A tyrosine, set in a loop rich in proline and glycine, is the landmark of this site on the WbuC cupin domain-containing protein of Magnetospirillum gryphiswaldense. The binder is a 63-residue minibinder with three helices. Every structure and every change in binding here comes from computation, not measurement.

The target: MVPPMKTVTHATLADLAAEAAAAPRRRKNRNLHEHLDDPIQRLLNALEPGTYIRPHRHPDGVWELFTLLSGACSILVFDAQGVVTQRVDLAQDGTLAAEIPAGAWHGVVARRPGTVVIEVKPGPYVPGSFAAWAPEEGSDGAATCLDWLQRAQVGESFGHD

The starting binder: VTEDDITPAERRRFRVMVRANNRRLDREGADPDDEALSDQFRAAVEAELGPEKAAVLFAFERA

Folding the sequences together gives this model.
């Protein structure tokens, strides 16, 4: 028996966004892939403006395609020292998708409530490496870093003590 | 320590550990991006293969 197609509807986006808004981390993912070992990972990620995704990178060879389904978000790429080298703003009336090159240090911020992206990347899942310059999630510096990520432009770096 | 310092057996061991961790996360319904779970797994790899080789393995795609 052929399994049913997996679908993403407007109701899917609204429900996941509501879950993200209620979550302590202010984000919620939903995997379309069956297993973390699947060779191609496909997932929805609902992001609220208050969520702090610590800047990180994946193993070399792991690219990430981000496609905006609702809301608005920004993707930043950094050099090894934390200087912003690229910024792409995704918006319904602008750039719809961006692919983060393999091995890149990157960050993602939501600019509007109810933001949902679909992500595609190679598997199997391997935990990413957090950027040493970026504060840990839940730490005193995380909120300041999140505010900076929202506004940071090419050539800038997160201030330090 | 560079990629060239890591033996094929060590690369295979890393891949086995990654896949075992993924199956555990799947069984438990756990969020793989949870920092505590990620830190636990990283520590296990460091204990098995040493912190220097673990750092290289986590940073680089295997050819």

Each variant is built on the template, the best design so far, and compared with it.

## Swapping acids

What is the expected affinity change for D34E/E61D? A decrease. Both binder loop residues remain marginal: E34 grazes target R25, and D61 grazes target P59 and D60. Binder R23 loses its salt bridge to target D37, which may matter, though neither mutation can be singled out.

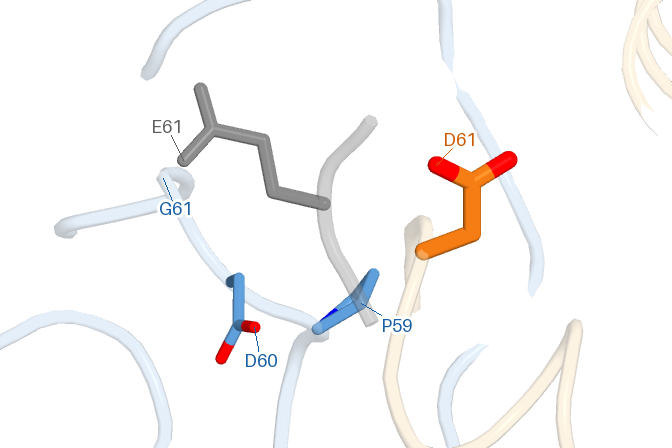
E61D near target P59, D60 and G61, with the old side chain gray, the new one orange and target residues blue. These views use one predicted model apiece and draw its polar contacts as dashes; the description keeps to bonds found in a majority of the models.

## An acid in the first helix

Would L25D beat the template? Probably not; it is predicted to fall short. Binder L25 rests against target L36, whereas aspartate hardly reaches it. A short, charged side chain is presumably a poor partner for leucine.

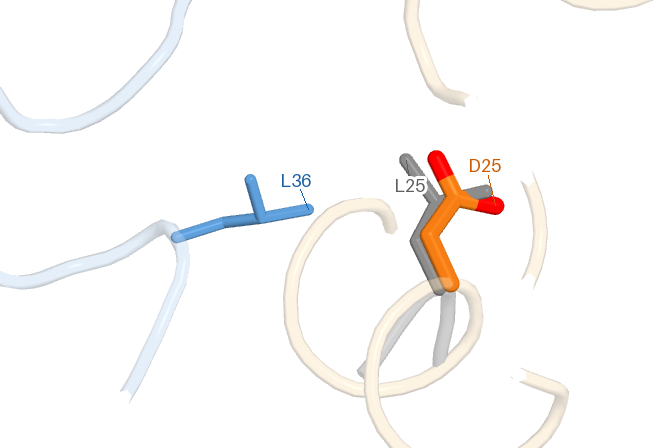
L25D beside target L36.

## A leucine and a histidine

How does predicted affinity respond to D39L/F60H? It rises. Binder D39 has no lasting contact, but leucine meets target F130. Binder H60 lies against target D60, as phenylalanine does, and adds a hydrogen bond. Either mutation could be responsible, and the pair becomes the template.

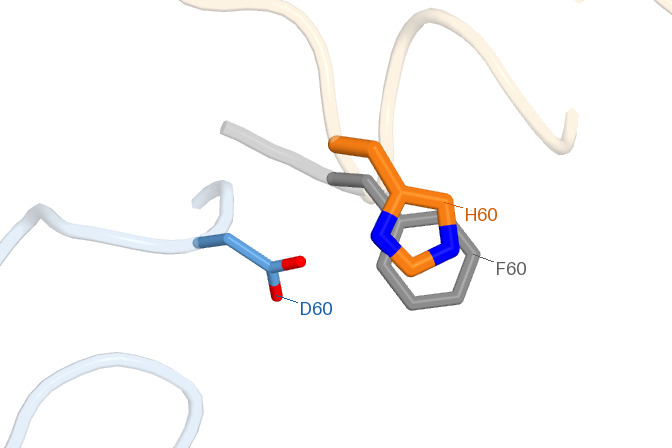
F60H beside target D60.

## Reversing a charge

What affinity change is expected from R12E? None to speak of. Neither side chain holds a contact with the target, so this position in the binder's first helix probably lies too far away to matter.

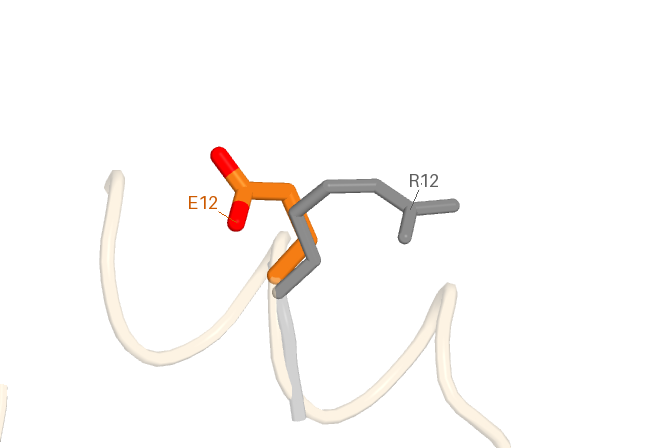
R12E, with no target residue close enough to draw.

## Isoleucine in the third helix

If H60I were built, would it outbind the template? Probably not; the prediction has them even. Isoleucine still leans on target D60 but cannot hydrogen-bond to it. That bond appears dispensable, or is offset as binder R42 regains one to the backbone of target G128. The template keeps H60.

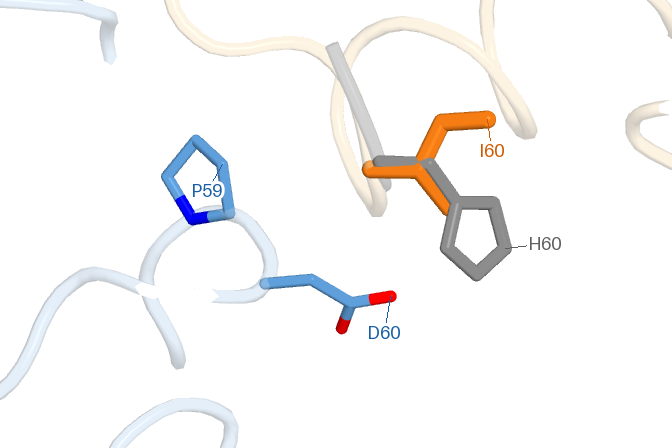
H60I near target P59 and D60.

## Into the second helix

What happens to predicted affinity with P32A/E35K? It falls sharply, and the variant cannot be placed reliably on the target. In the template, binder P32 nestles against target L36 and Y125, while binder E35 forms a salt bridge with target R54. Lysine might suit the nearby target acids E136 and E137, but could repel R54, and alanine gives up proline's rigidity. Either might be the cause.

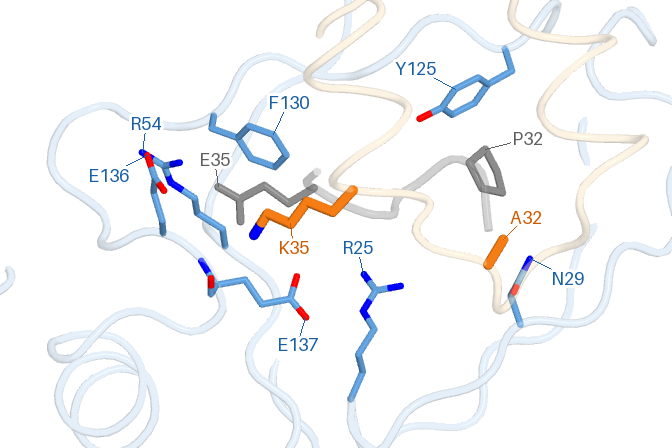
P32A/E35K laid onto the earlier design's pose, near target R54, Y125, F130, E136 and E137.

## Shortening an arginine

Which way is affinity expected to move with R19N? Down. Binder R19 lies along target D37, which the shorter, neutral asparagine only brushes, and binder V18 slips off target V126. Reach and positive charge may both help beside this acid.

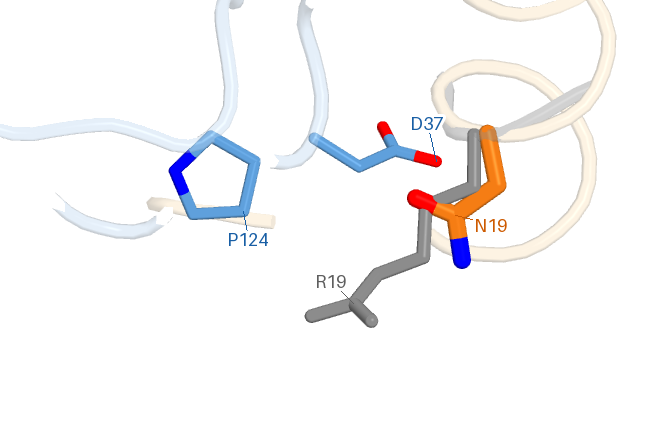
R19N near target D37 and P124.

## Loop and third helix

Would D33E/A59L bind more tightly than the template? Most likely, yes, according to the prediction. Binder position 33 trades a hydrogen bond to target Y125 for one from its backbone to target R25. Binder L59 keeps alanine's backbone bond with target D60, adds one to target R57, and settles against R57 and W105. Covering those side chains plausibly helps, although the mutations are not separated. Both enter the template.

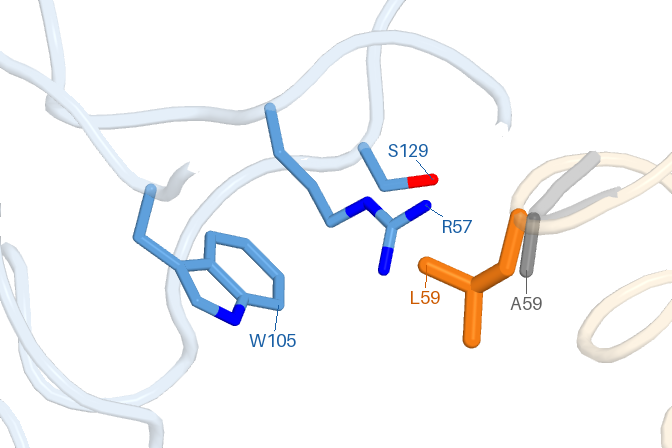
A59L near target R57, W105 and S129.

## A base in the first helix

How does L25K alter predicted affinity? It drops steeply. Lysine still touches target L36, so the contacts alone don't explain this. Taken with L25D, it suggests that a charge of either sign is unwelcome beside that leucine.

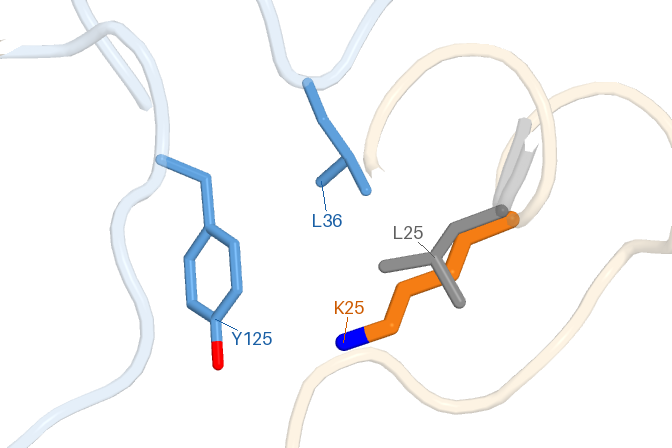
L25K near target L36 and Y125.

## Phenylalanine and proline

What is the expected affinity change for F14N/P32L? A large decrease. Binder position 14 loses only a faint touch on target V126. Binder L32 stays against target Y125 but leaves L36 for N29, and binder F58 comes off target P127. The loop may need proline's shape, though F14N could also disturb the binder's fold.

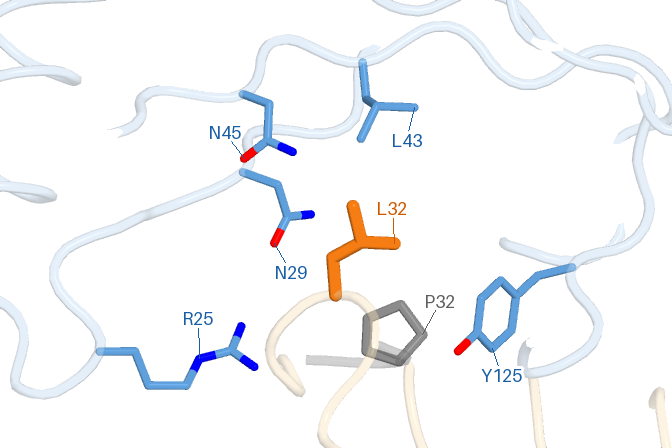
P32L, with the old binder laid onto the new pose, near target R25, N29 and Y125.

## Two leucines

Would D26L/P32L outdo the template? Probably not; it is predicted to fall far short. Binder D26 sits against target H35 and L36 and hydrogen-bonds to the L36 backbone, which leucine's side chain cannot do. Binder L32 keeps both L36 and Y125 this time, but its backbone bond moves from Y125 to target N29. Every variant replacing P32 fares badly, though each carries a second mutation.

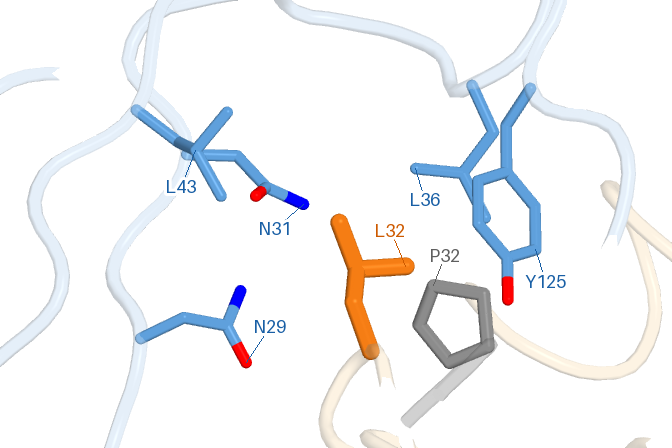
P32L near target N29, L36 and Y125.

## A serine in the second helix

What does S38I do to predicted affinity? It raises it. Binder S38 only skims target Y125 and P127, while isoleucine fits against P127 and F130. The larger, nonpolar side chain probably covers these rings better. This single mutation joins the template.

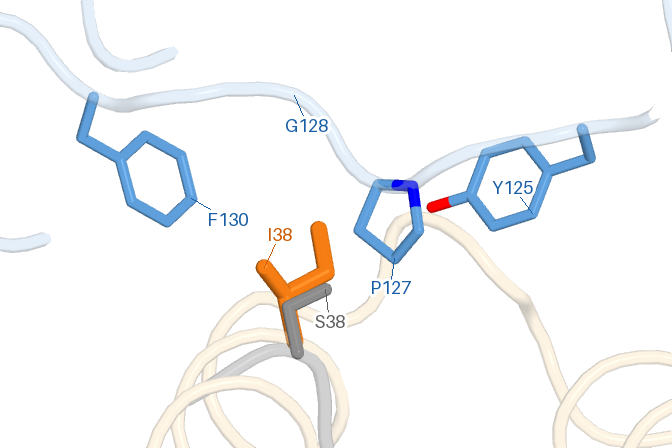
S38I near target Y125, P127, G128 and F130.

## Two places in the first helix

What affinity change is expected for F14S/N22L? A large decrease, with no dependable bound arrangement emerging. In the template, binder N22 lies against target L36 and Y125 and hydrogen-bonds to D37 and the Y125 backbone. Leucine offers no such bonds, a likely cause, but binder F14, which just grazes target V126, changes too.

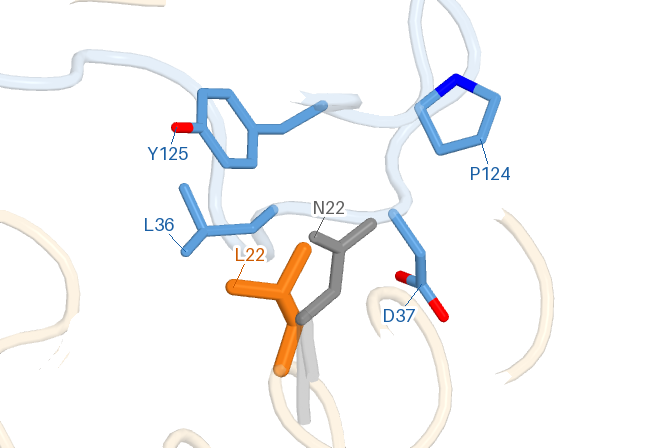
N22L near target L36, D37, P124 and Y125.

## A longer acid in the loop

If D31E were made, would it beat the template? Probably not; their predicted binding is about equal. Glutamate keeps the salt bridge to target R25 and touches target N29 instead of hydrogen-bonding to it. Either acid seems to serve, and D31 stays.

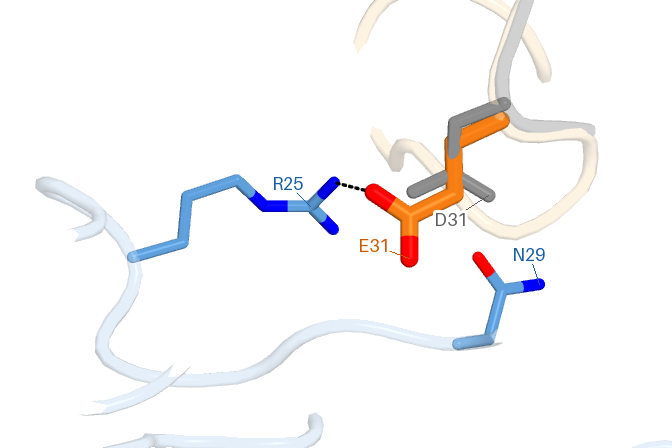
D31E near target R25 and N29.

## The last residue

How does predicted affinity change with A63I? It holds steady. Binder A63 touches target P124, and isoleucine reaches V126 as well, while binder R62 exchanges partners. Extra bulk at the chain's end brings no evident benefit, so alanine remains.

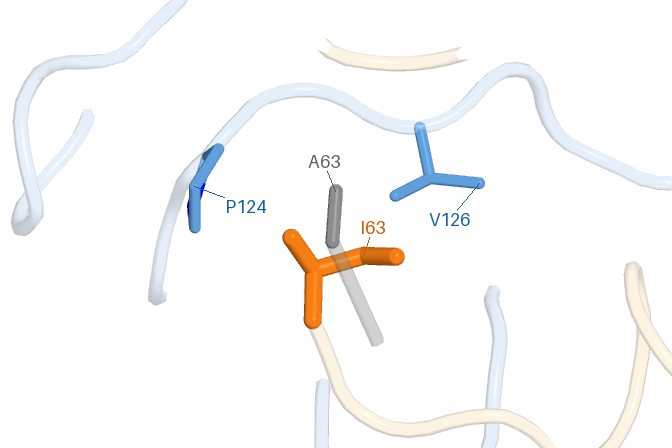
A63I near target P124 and V126.

## Smaller and more polar

What is the expected effect of L59A/A63S on affinity? A large decrease. Binder A59 retains the backbone bond with target D60 but loses target R57 and W105, and binder S63 scarcely meets target P124. Both nonpolar contacts shrink, and both losses may count.

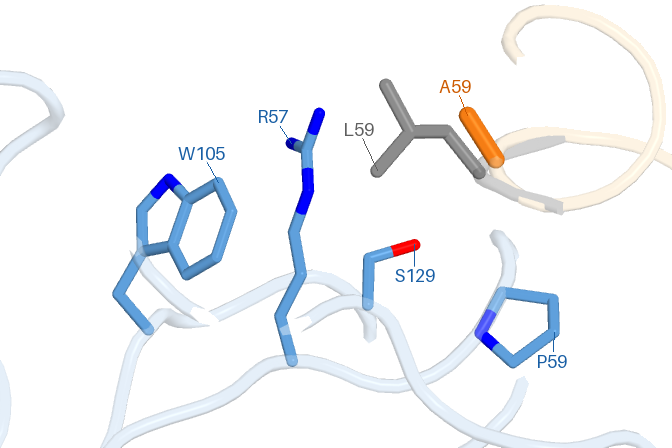
L59A near target R57, P59, W105 and S129.

## Methionine and alanine

Would I38M/L59A bind better than the template? Probably not; it is predicted to be weaker. Binder M38 keeps target P127 and F130 and adds G128, while binder A59 again loses target R57 and W105. That shared loss points toward L59 being useful, without isolating it.

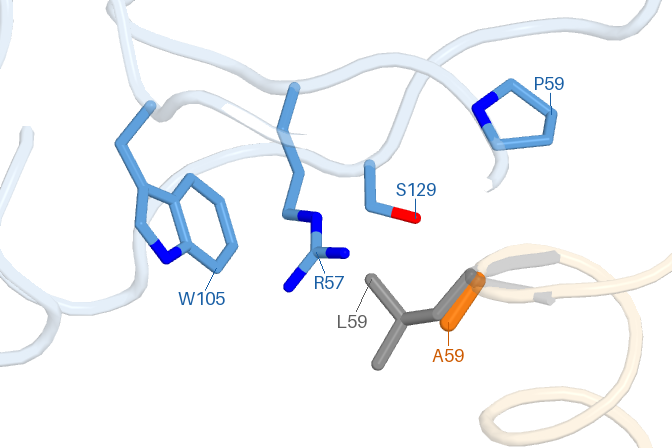
L59A beside target R57, P59, W105 and S129.

## Trimming two side chains

Where does predicted affinity go with D26A/A63G? It falls. Binder A26 lets go of target H35 and L36, hydrogen bond included, and binder G63 only brushes target P124. The result agrees with D26L/P32L in suggesting a role for the aspartate, though the glycine may contribute.

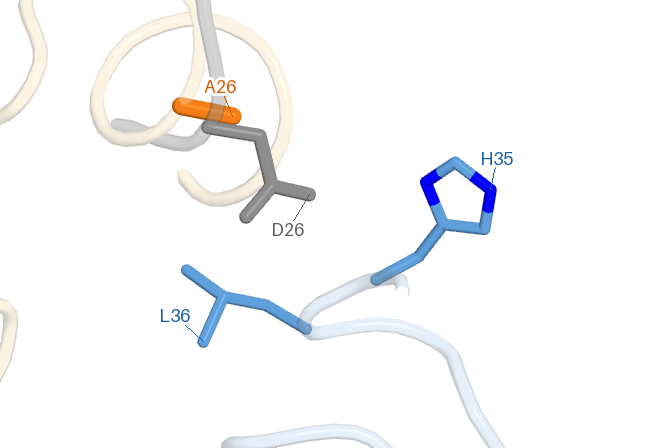
D26A near target H35 and L36.

## What the target wants

The best design carries D33E/S38I/D39L/A59L/F60H and is predicted to bind far better than the starting binder.

Its sequence: VTEDDITPAERRRFRVMVRANNRRLDREGADPEDEALILQFRAAVEAELGPEKAAVLFLHERA

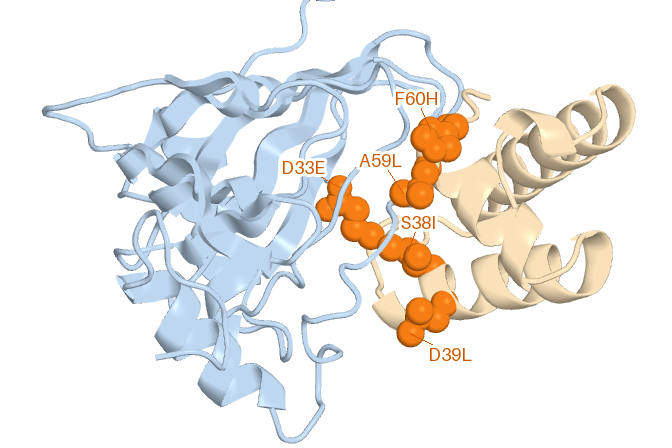
The final complex, with the target pale blue, the binder pale orange and side chains that differ from the start as orange spheres.

The predictions favor nonpolar side chains over the target's nonpolar surfaces. The clearest cases, each tested alone, are binder L25 against target L36 and binder I38 against target P127 and F130. Binder L39 on target F130, L59 on target R57 and W105, and P32 on target L36 and Y125 fit the pattern, but are tested only in pairs.

Around these, the favored designs keep polar partners: binder R19 beside target D37, N22 bonded to target D37 and the Y125 backbone, D26 bonded to the target L36 backbone, and acids at binder positions 31 and 35 facing target R25 and R54. Binder positions 12, 60 and 63 tolerate glutamate, isoleucine and isoleucine, respectively.

The predictions argue against a charge at binder position 25 and against shortening R19 to asparagine. Less certainly, they also discourage replacing binder N22, D26 or P32, reversing the charge of E35, or shrinking L59.